The starting design is an antibody Fv modelled against a fimbrial operon regulator from Proteus, or possibly a single domain of it. The structures are computed, and every verdict on binding reflects the predicted quality of the interface, with no experiment behind it.

Target sequence: MNIDKNRGSDSLLLRKNIGNFIRESRIRKSLTGAQLGELLDVSQQQISRYENGITSINIETLDMILKLLDADWSEFYRKVLVVDIIKHKLKNSDSFPFYLRV

Starting design: VH: QVQLQESGPGLVKPSETLSLTCTVSGGSISGGLYFVGWIRQPPGKGLEWIGSIYLPLFMTYNPSLKSRVTISVDTSKNQFSLKMNSMTAADTAVYYCARIGFYIDDEGNLYLDIIFYYWGQGTLVTVSS VL: QSALTQPPSVSGAPGQRVAISCTGSSANIGAGDYVHWYQQLPRTAPKLLIYGNSNRRSGVPDRFSGSQSGTSASLVITGLQPEDEADYFCQSEVRNDFIAVFGTGTKVTVL

Co-folded model of the target and the binder:
Amino acid sequence: MNIDKNRGSDSLLLRKNIGNFIRESRIRKSLTGAQLGELLDVSQQQISRYENGITSINIETLDMILKLLDADWSEFYRKVLVVDIIKHKLKNSDSFPFYLRV
Amino acid sequence: QVQLQESGPGLVKPSETLSLTCTVSGGSISGGLYFVGWIRQPPGKGLEWIGSIYLPLFMTYNPSLKSRVTISVDTSKNQFSLKMNSMTAADTAVYYCARIGFYIDDEGNLYLDIIFYYWGQGTLVTVSS
Amino acid sequence: QSALTQPPSVSGAPGQRVAISCTGSSANIGAGDYVHWYQQLPRTAPKLLIYGNSNRRSGVPDRFSGSQSGTSASLVITGLQPEDEADYFCQSEVRNDFIAVFGTGTKVTVL
Repeated sequence: MNIDKNRGSDSLLLRKNIGNFIRESRIRKSLTGAQLGELLDVSQQQISRYENGITSINIETLDMILKLLDADWSEFYRKVLVVDIIKHKLKNSDSFPFYLRV
Repeated sequence: QVQLQESGPGLVKPSETLSLTCTVSGGSISGGLYFVGWIRQPPGKGLEWIGSIYLPLFMTYNPSLKSRVTISVDTSKNQFSLKMNSMTAADTAVYYCARIGFYIDDEGNLYLDIIFYYWGQGTLVTVSS
Repeated sequence: QSALTQPPSVSGAPGQRVAISCTGSSANIGAGDYVHWYQQLPRTAPKLLIYGNSNRRSGVPDRFSGSQSGTSASLVITGLQPEDEADYFCQSEVRNDFIAVFGTGTKVTVL
């Protein structure tokens, strides 16, 4: 099964949104990037790459990060994934949710 | 043309469970995303959000009410439902359902705010022995 | 989350300007959450007036305007009309949790 190469830009946006979620969750826990890196057994630079969406994160690593930051998958779903779901529906369906325009 | 209409009992006895429905007319709720909130207003007082459903994605509840509130949906009947257990006199209020929307700016940015852009007429529920 | 704070009432003569404050905290308005405004005429359901701090809903007169600064928002009515006599509610949210929070409400009286 071939992956559509045009999904690269969508994957980059999702990666940035995941990174922002991690950064916000880390800051809420009053942790530095170095401290999170120590807990995850990675460098501060790797944490920075995750938080800036530079590198992708496999699901097992993301699960570990969520646990370390006292976040859960339901919060991740609502804050990160729902935006992508709505954008996909807006692109592909006449059954759009009601929305207001500026 | 799409309308929301609340219905249910006008009177509930203390300690009993309130059951309300919000019927959607003029369109189907099963064709995609449909977002609805429940809000109440005690007579002469302000608005209190009870909870919302972001069909089919998730539900959220007011933390102060969460232990006794359940929101549900029946897409075949075009209905959302609210159940609230252990009613007291303090729960006497007009109960509204309202459609939640979001907005997109001229640049295409999506804003997932809780915006109650269309309200039902409301239904008065009195809790009295 | 605590309700957003509004003055209980404001009043003005026809043609005057009135302003309604909506004060939140660093957890909602101060965190960049948007403010929406509703008008509730006597014995009716609320109606959306302003969304996203300053955007008027279609059909809302230009004399209604909204703004936000810091932890507060404001609804301004210029050229006050008798039909503007109503209750006005601000509403925001806790962005991280999809939790709506309403203001305490302001009665506008036209003298």

Numbering is sequential along each chain and follows no antibody scheme. Binder residues are marked heavy or light, and unmarked residues are the target's.

The heavy chain makes most of the contact. Heavy Leu57 and heavy Phe58, in CDR-H2, lie against a helical surface around Tyr77 and Val82, while CDR-H1 and CDR-H3 converge on Ile86. CDR-H3 also runs alongside the target's C-terminal segment, forming backbone hydrogen bonds with Leu100 and Val102. Light Tyr51 meets the same segment, and light Phe98 rests on Arg78. Each step mutates the best design so far, the incumbent.

The first step changes heavy tyrosine 103 to glycine and light phenylalanine 98 to leucine, and this form of the binder is predicted to grip the target less tightly. Heavy Tyr103, in CDR-H3, covers Leu100 and Val102, and light Phe98, in CDR-L3, covers Arg78. With both rings gone, the complex can no longer be modelled with confidence. Lost packing or a more flexible CDR-H3 could be responsible, but the mutations cannot be judged separately. Neither is kept.

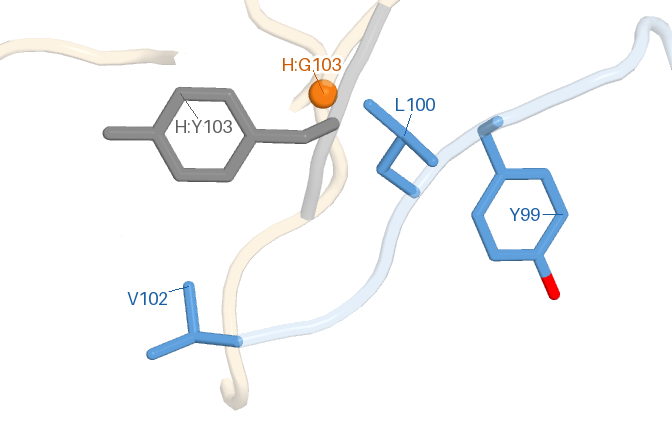
Heavy tyrosine 103 to glycine, laid onto the earlier pose, with the old side chain in gray, the new residue in orange, and target Tyr99, Leu100 and Val102 in blue. The close-ups each come from a single predicted structure, whose polar contacts are dashed; the description keeps to bonds found in a majority of the models.

Relative to the incumbent, heavy tyrosine 103 to serine alone seems to leave predicted complex formation unaffected. Serine still reaches Val102 but gives up Leu100. Light Tyr51 and light Asn55 now touch Val102, while heavy Asp105 leaves it. The ring thus appears dispensable, perhaps because neighbours compensate. The incumbent stands.

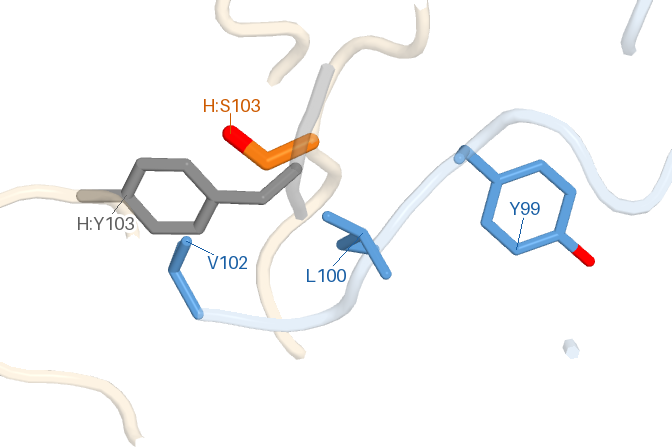
Heavy tyrosine 103 to serine, with target Tyr99, Leu100 and Val102.

With heavy isoleucine 104 to methionine and light asparagine 96 to glycine, modelled engagement with the target likely remains steady. The methionine, in CDR-H3, retains the contact with Tyr99 and the backbone bond to Leu100, although the bond to Val102 disappears, as does the contact between heavy Asp105 and Val102. Light residue 96, in CDR-L3, only grazes Lys79 in either form. The far end of the backbone pairing seems to tolerate some fraying. The pair is not adopted.

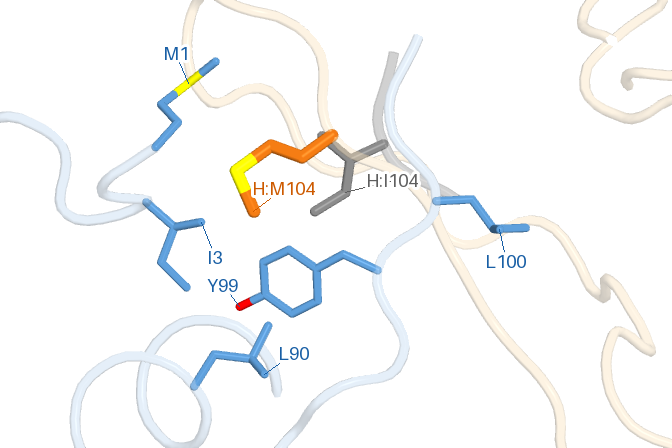
Heavy isoleucine 104 to methionine, shown with target residues including Leu90, Tyr99 and Leu100.

In the next step, light asparagine 96 to tryptophan lowers predicted binding. The asparagine's contact with Lys79 is marginal, yet the tryptophan variant finds no reliable placement. Since glycine was tolerated here, albeit beside another mutation, the trouble is more plausibly the bulk of the indole than the loss of the amide. Asparagine stays.

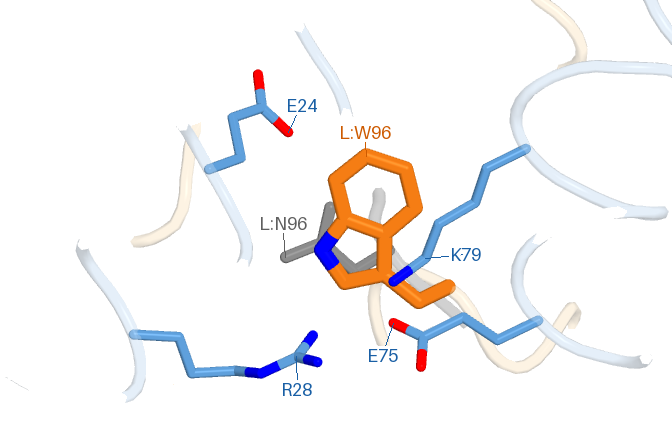
Light asparagine 96 to tryptophan, with target Glu24, Arg28, Glu75 and Lys79.

Light arginine 95 to asparagine improves predicted binding. The arginine has no stable partner on the target, whereas the asparagine forms a backbone hydrogen bond to Lys79, and light Asp97 comes to lie against the same lysine. Removing a long, positive side chain may let CDR-L3 approach a patch that is itself basic, with Arg78 and Lys79 side by side. This variant becomes the incumbent.

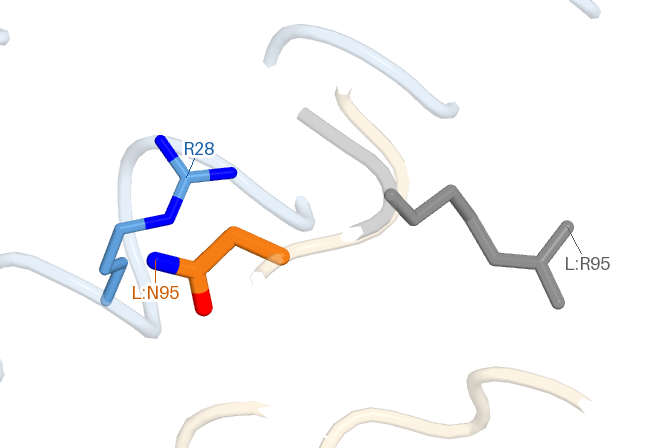
Light arginine 95 to asparagine, with the old binder laid onto the new pose and target Arg28 drawn.

The binder carrying light phenylalanine 98 to glycine is predicted to grip the target far less tightly. The ring's contact with Arg78 is removed, and no dependable model of the complex remains. An aromatic face suits both the aliphatic stem and the guanidinium of an arginine, and glycine offers nothing comparable while probably loosening the loop. This fits the earlier setback involving leucine here, without proving its cause. Phenylalanine is retained.

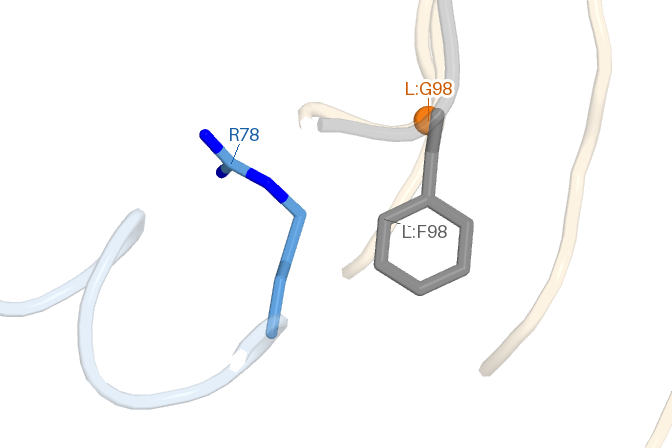
Light phenylalanine 98 to glycine, laid onto the earlier pose, with target Arg78.

Against the incumbent, heavy leucine 110 to proline appears neutral for predicted complex formation. This CDR-H3 leucine lies on Ile86 and Lys87. Proline keeps both and adds Val83, while light Tyr51 settles against Arg101. The compact ring seems an adequate nonpolar substitute, but it brings no clear advantage and is not carried forward.

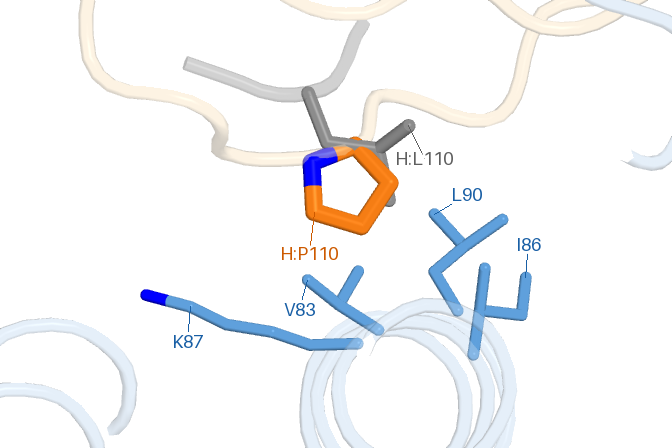
Heavy leucine 110 to proline, with target Val83, Ile86, Lys87 and Leu90.

After heavy tyrosine 103 to tryptophan, computed engagement likely holds steady. The indole covers Leu100 and Val102, as tyrosine does. Heavy Phe102 gains a backbone bond with target Phe98, heavy Tyr118 touches that same residue, and heavy Leu112 reaches Lys87, all without evident benefit. As serine also serves, side-chain size seems to matter little here, and tyrosine remains.

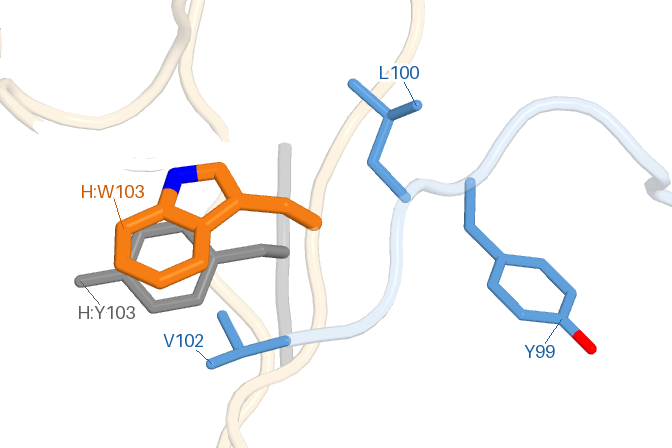
Heavy tyrosine 103 to tryptophan, with target Tyr99, Leu100 and Val102.

Heavy tyrosine 34 to serine keeps predicted binding about level. In the incumbent this CDR-H1 tyrosine leans on target Phe98, whereas serine makes no lasting contact. Elsewhere, heavy Leu57 picks up Val82. The aromatic contact is apparently peripheral or easily offset, and the incumbent is unchanged.

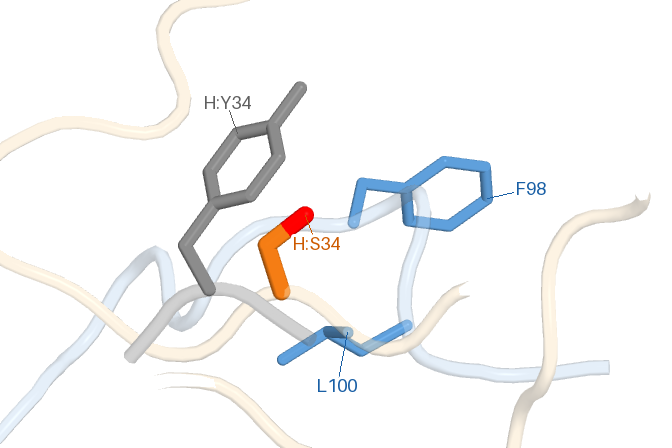
Heavy tyrosine 34 to serine, with target Phe98 and Leu100.

Heavy threonine 60 to glutamine weakens predicted binding. Both side chains merely brush Arg78 from CDR-H2, but the surroundings change. Heavy Phe58 loses Tyr77, light Phe98 loses Arg78, and light Asn95 loses its bond to Lys79. Gains at target Phe96 and Phe98, made by heavy Leu33, heavy Phe102 and heavy Tyr118, do not make up the difference. The longer polar side chain may unsettle the patch around Arg78, and it is discarded.

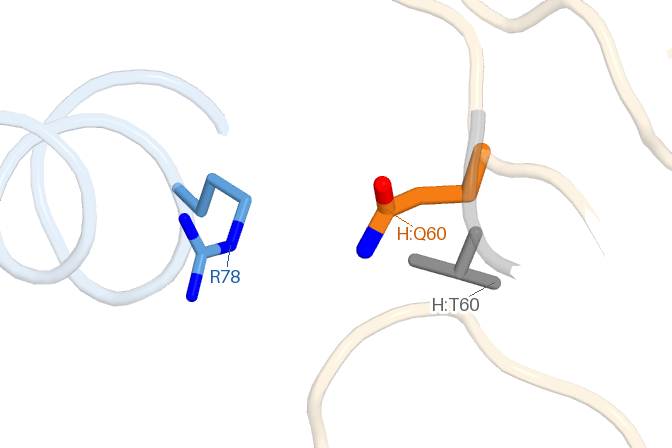
Heavy threonine 60 to glutamine, with target Arg78.

The form with heavy leucine 112 to phenylalanine is expected to hold the target less tightly. This CDR-H3 leucine fits against Val83 and Ile86, and with phenylalanine the binder's position becomes uncertain. Both side chains are hydrophobic, so shape is the likelier issue: a rigid, flat ring may not fit where a branched aliphatic group does. Leucine stays.

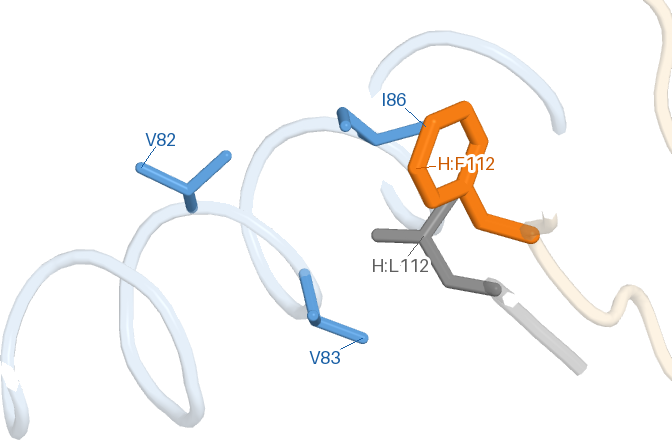
Heavy leucine 112 to phenylalanine, with target Val82, Val83 and Ile86.

Compared with the incumbent, heavy leucine 57 to isoleucine seems to disfavor complex formation in the model. The backbone bond to Tyr77 and the contact with Ile86 both survive, and isoleucine adds packing against Tyr77 and Ile85. The contacts therefore do not explain the decline, although branching next to the backbone might strain CDR-H2. The mutation is dropped.

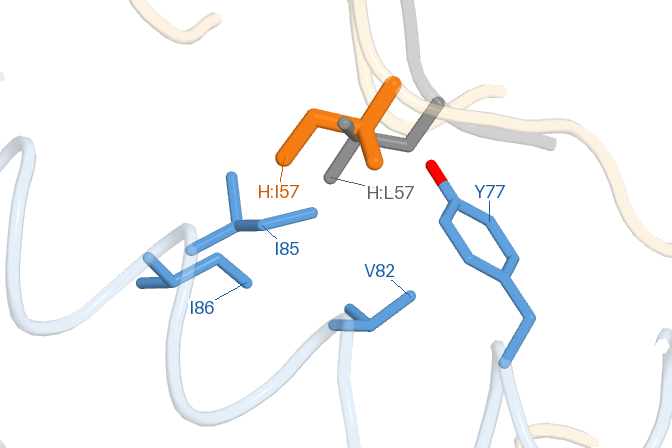
Heavy leucine 57 to isoleucine, with target Tyr77, Val82, Ile85 and Ile86.

With heavy threonine 60 to isoleucine and heavy asparagine 109 to serine, predicted engagement likely intensifies. Isoleucine packs against Arg78, which threonine scarcely reaches, while heavy residue 109, in CDR-H3, has no persistent contact before or after. A nonpolar branch could suit the arginine's stem better than glutamine does, but the serine might act through loop conformation, so neither earns sole credit. Both enter the incumbent.

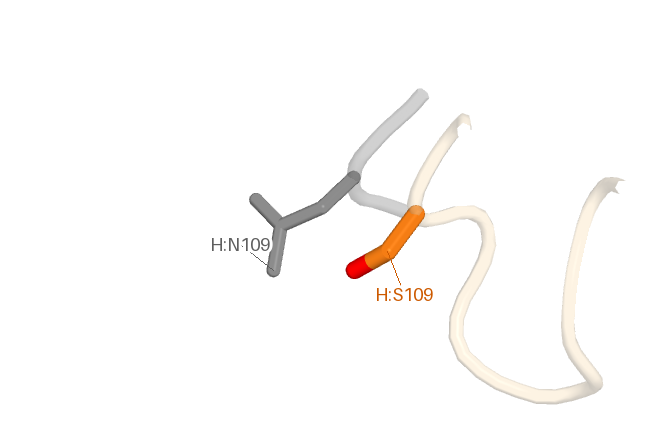
Heavy asparagine 109 to serine, with no target residue near enough to be drawn.

Tried again on this background, heavy leucine 110 to proline raises predicted binding. The leucine now rests on Leu90, whereas proline only skims Asn17, Asn20, Val83 and Lys87, and the binder shifts on the target. Heavy Tyr111 gains hydrogen bonds to Asn20 and Glu24, and heavy Leu57 gains Val82. In exchange, heavy Leu33 releases Ile86, and heavy Phe102 releases Leu90 and Tyr99. Proline probably helps by shaping the loop so that its neighbour reaches a new polar site. Its earlier neutrality suggests that this depends on the intervening mutations. The proline is kept.

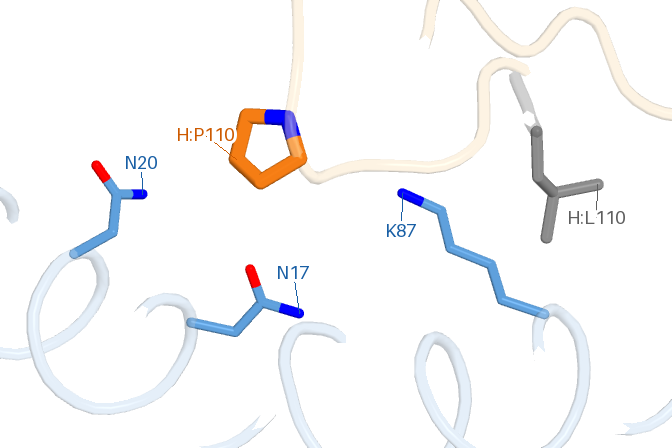
Heavy leucine 110 to proline, with the old binder laid onto the new pose and target Asn17, Asn20 and Lys87 drawn.

Heavy tyrosine 117 to aspartate strengthens predicted binding. The tyrosine, near the end of CDR-H3, hardly meets target Phe98, while aspartate lies against Tyr99 and hydrogen-bonds to it. Heavy Phe102 gains packing on Phe96 and a backbone bond with Pro97, and heavy Ile104 gains a backbone bond with Tyr99, though heavy Leu57 loses Ile86. A short hydrogen-bond acceptor may make room for the C-terminal segment and help hold it along CDR-H3. The mutation is adopted.

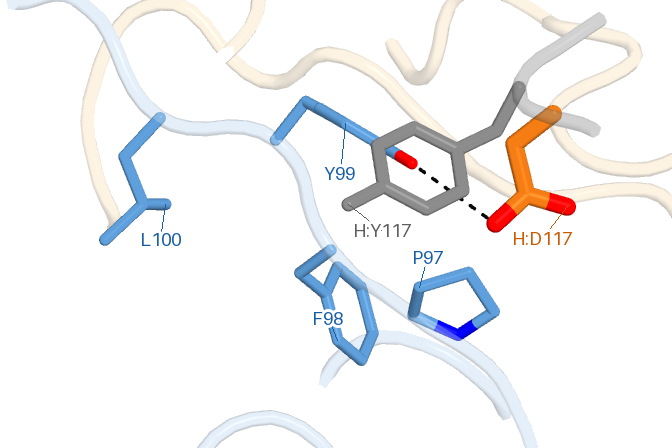
Heavy tyrosine 117 to aspartate, with target Pro97, Phe98, Tyr99 and Leu100.

The resulting design is the best overall, with a confidently modelled interface and predicted binding far better than at the start. It combines light Asn95 with heavy Ile60, Ser109, Pro110 and Asp117.

Final design: VH: QVQLQESGPGLVKPSETLSLTCTVSGGSISGGLYFVGWIRQPPGKGLEWIGSIYLPLFMIYNPSLKSRVTISVDTSKNQFSLKMNSMTAADTAVYYCARIGFYIDDEGSPYLDIIFDYWGQGTLVTVSS VL: QSALTQPPSVSGAPGQRVAISCTGSSANIGAGDYVHWYQQLPRTAPKLLIYGNSNRRSGVPDRFSGSQSGTSASLVITGLQPEDEADYFCQSEVNNDFIAVFGTGTKVTVL

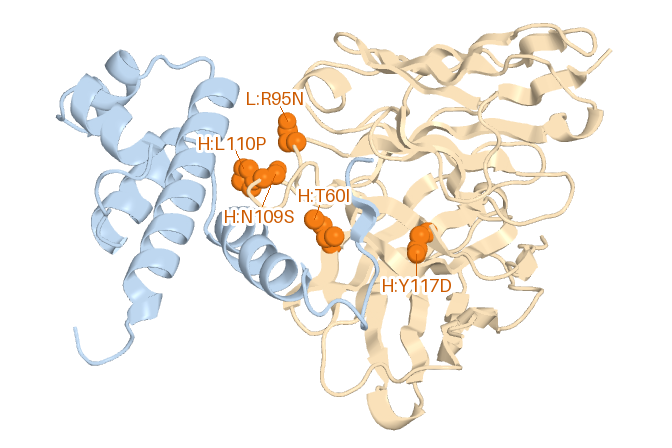
The whole final complex, with the target in pale blue, the binder in pale orange and side chains that differ from the start as orange spheres.

For this target, the predictions favor nonpolar cover of the helical surface from Tyr77 to Ile86, supplied by leucines at heavy 57 and 112 and phenylalanines at heavy 35, 58 and 102, although the phenylalanines were never varied. Around Arg78 and Lys79 they favor an aromatic ring at light 98, a small neutral residue at light 95 and, less certainly, isoleucine at heavy 60, with light Asp97 forming a salt bridge to Arg78. The C-terminal segment is best served by backbone pairing with heavy 102 and 104 and by a short acceptor at heavy 117 facing Tyr99. In the right background, proline at heavy 110 appears to bring heavy Tyr111 to Asn20 and Glu24.

Heavy 34 and 103 seem tolerant of serine, and heavy 103 of tryptophan too. The predictions argue against stripping the ring from light 98, placing bulky aromatics at light 96 or heavy 112, and introducing glutamine at heavy 60 or isoleucine at heavy 57.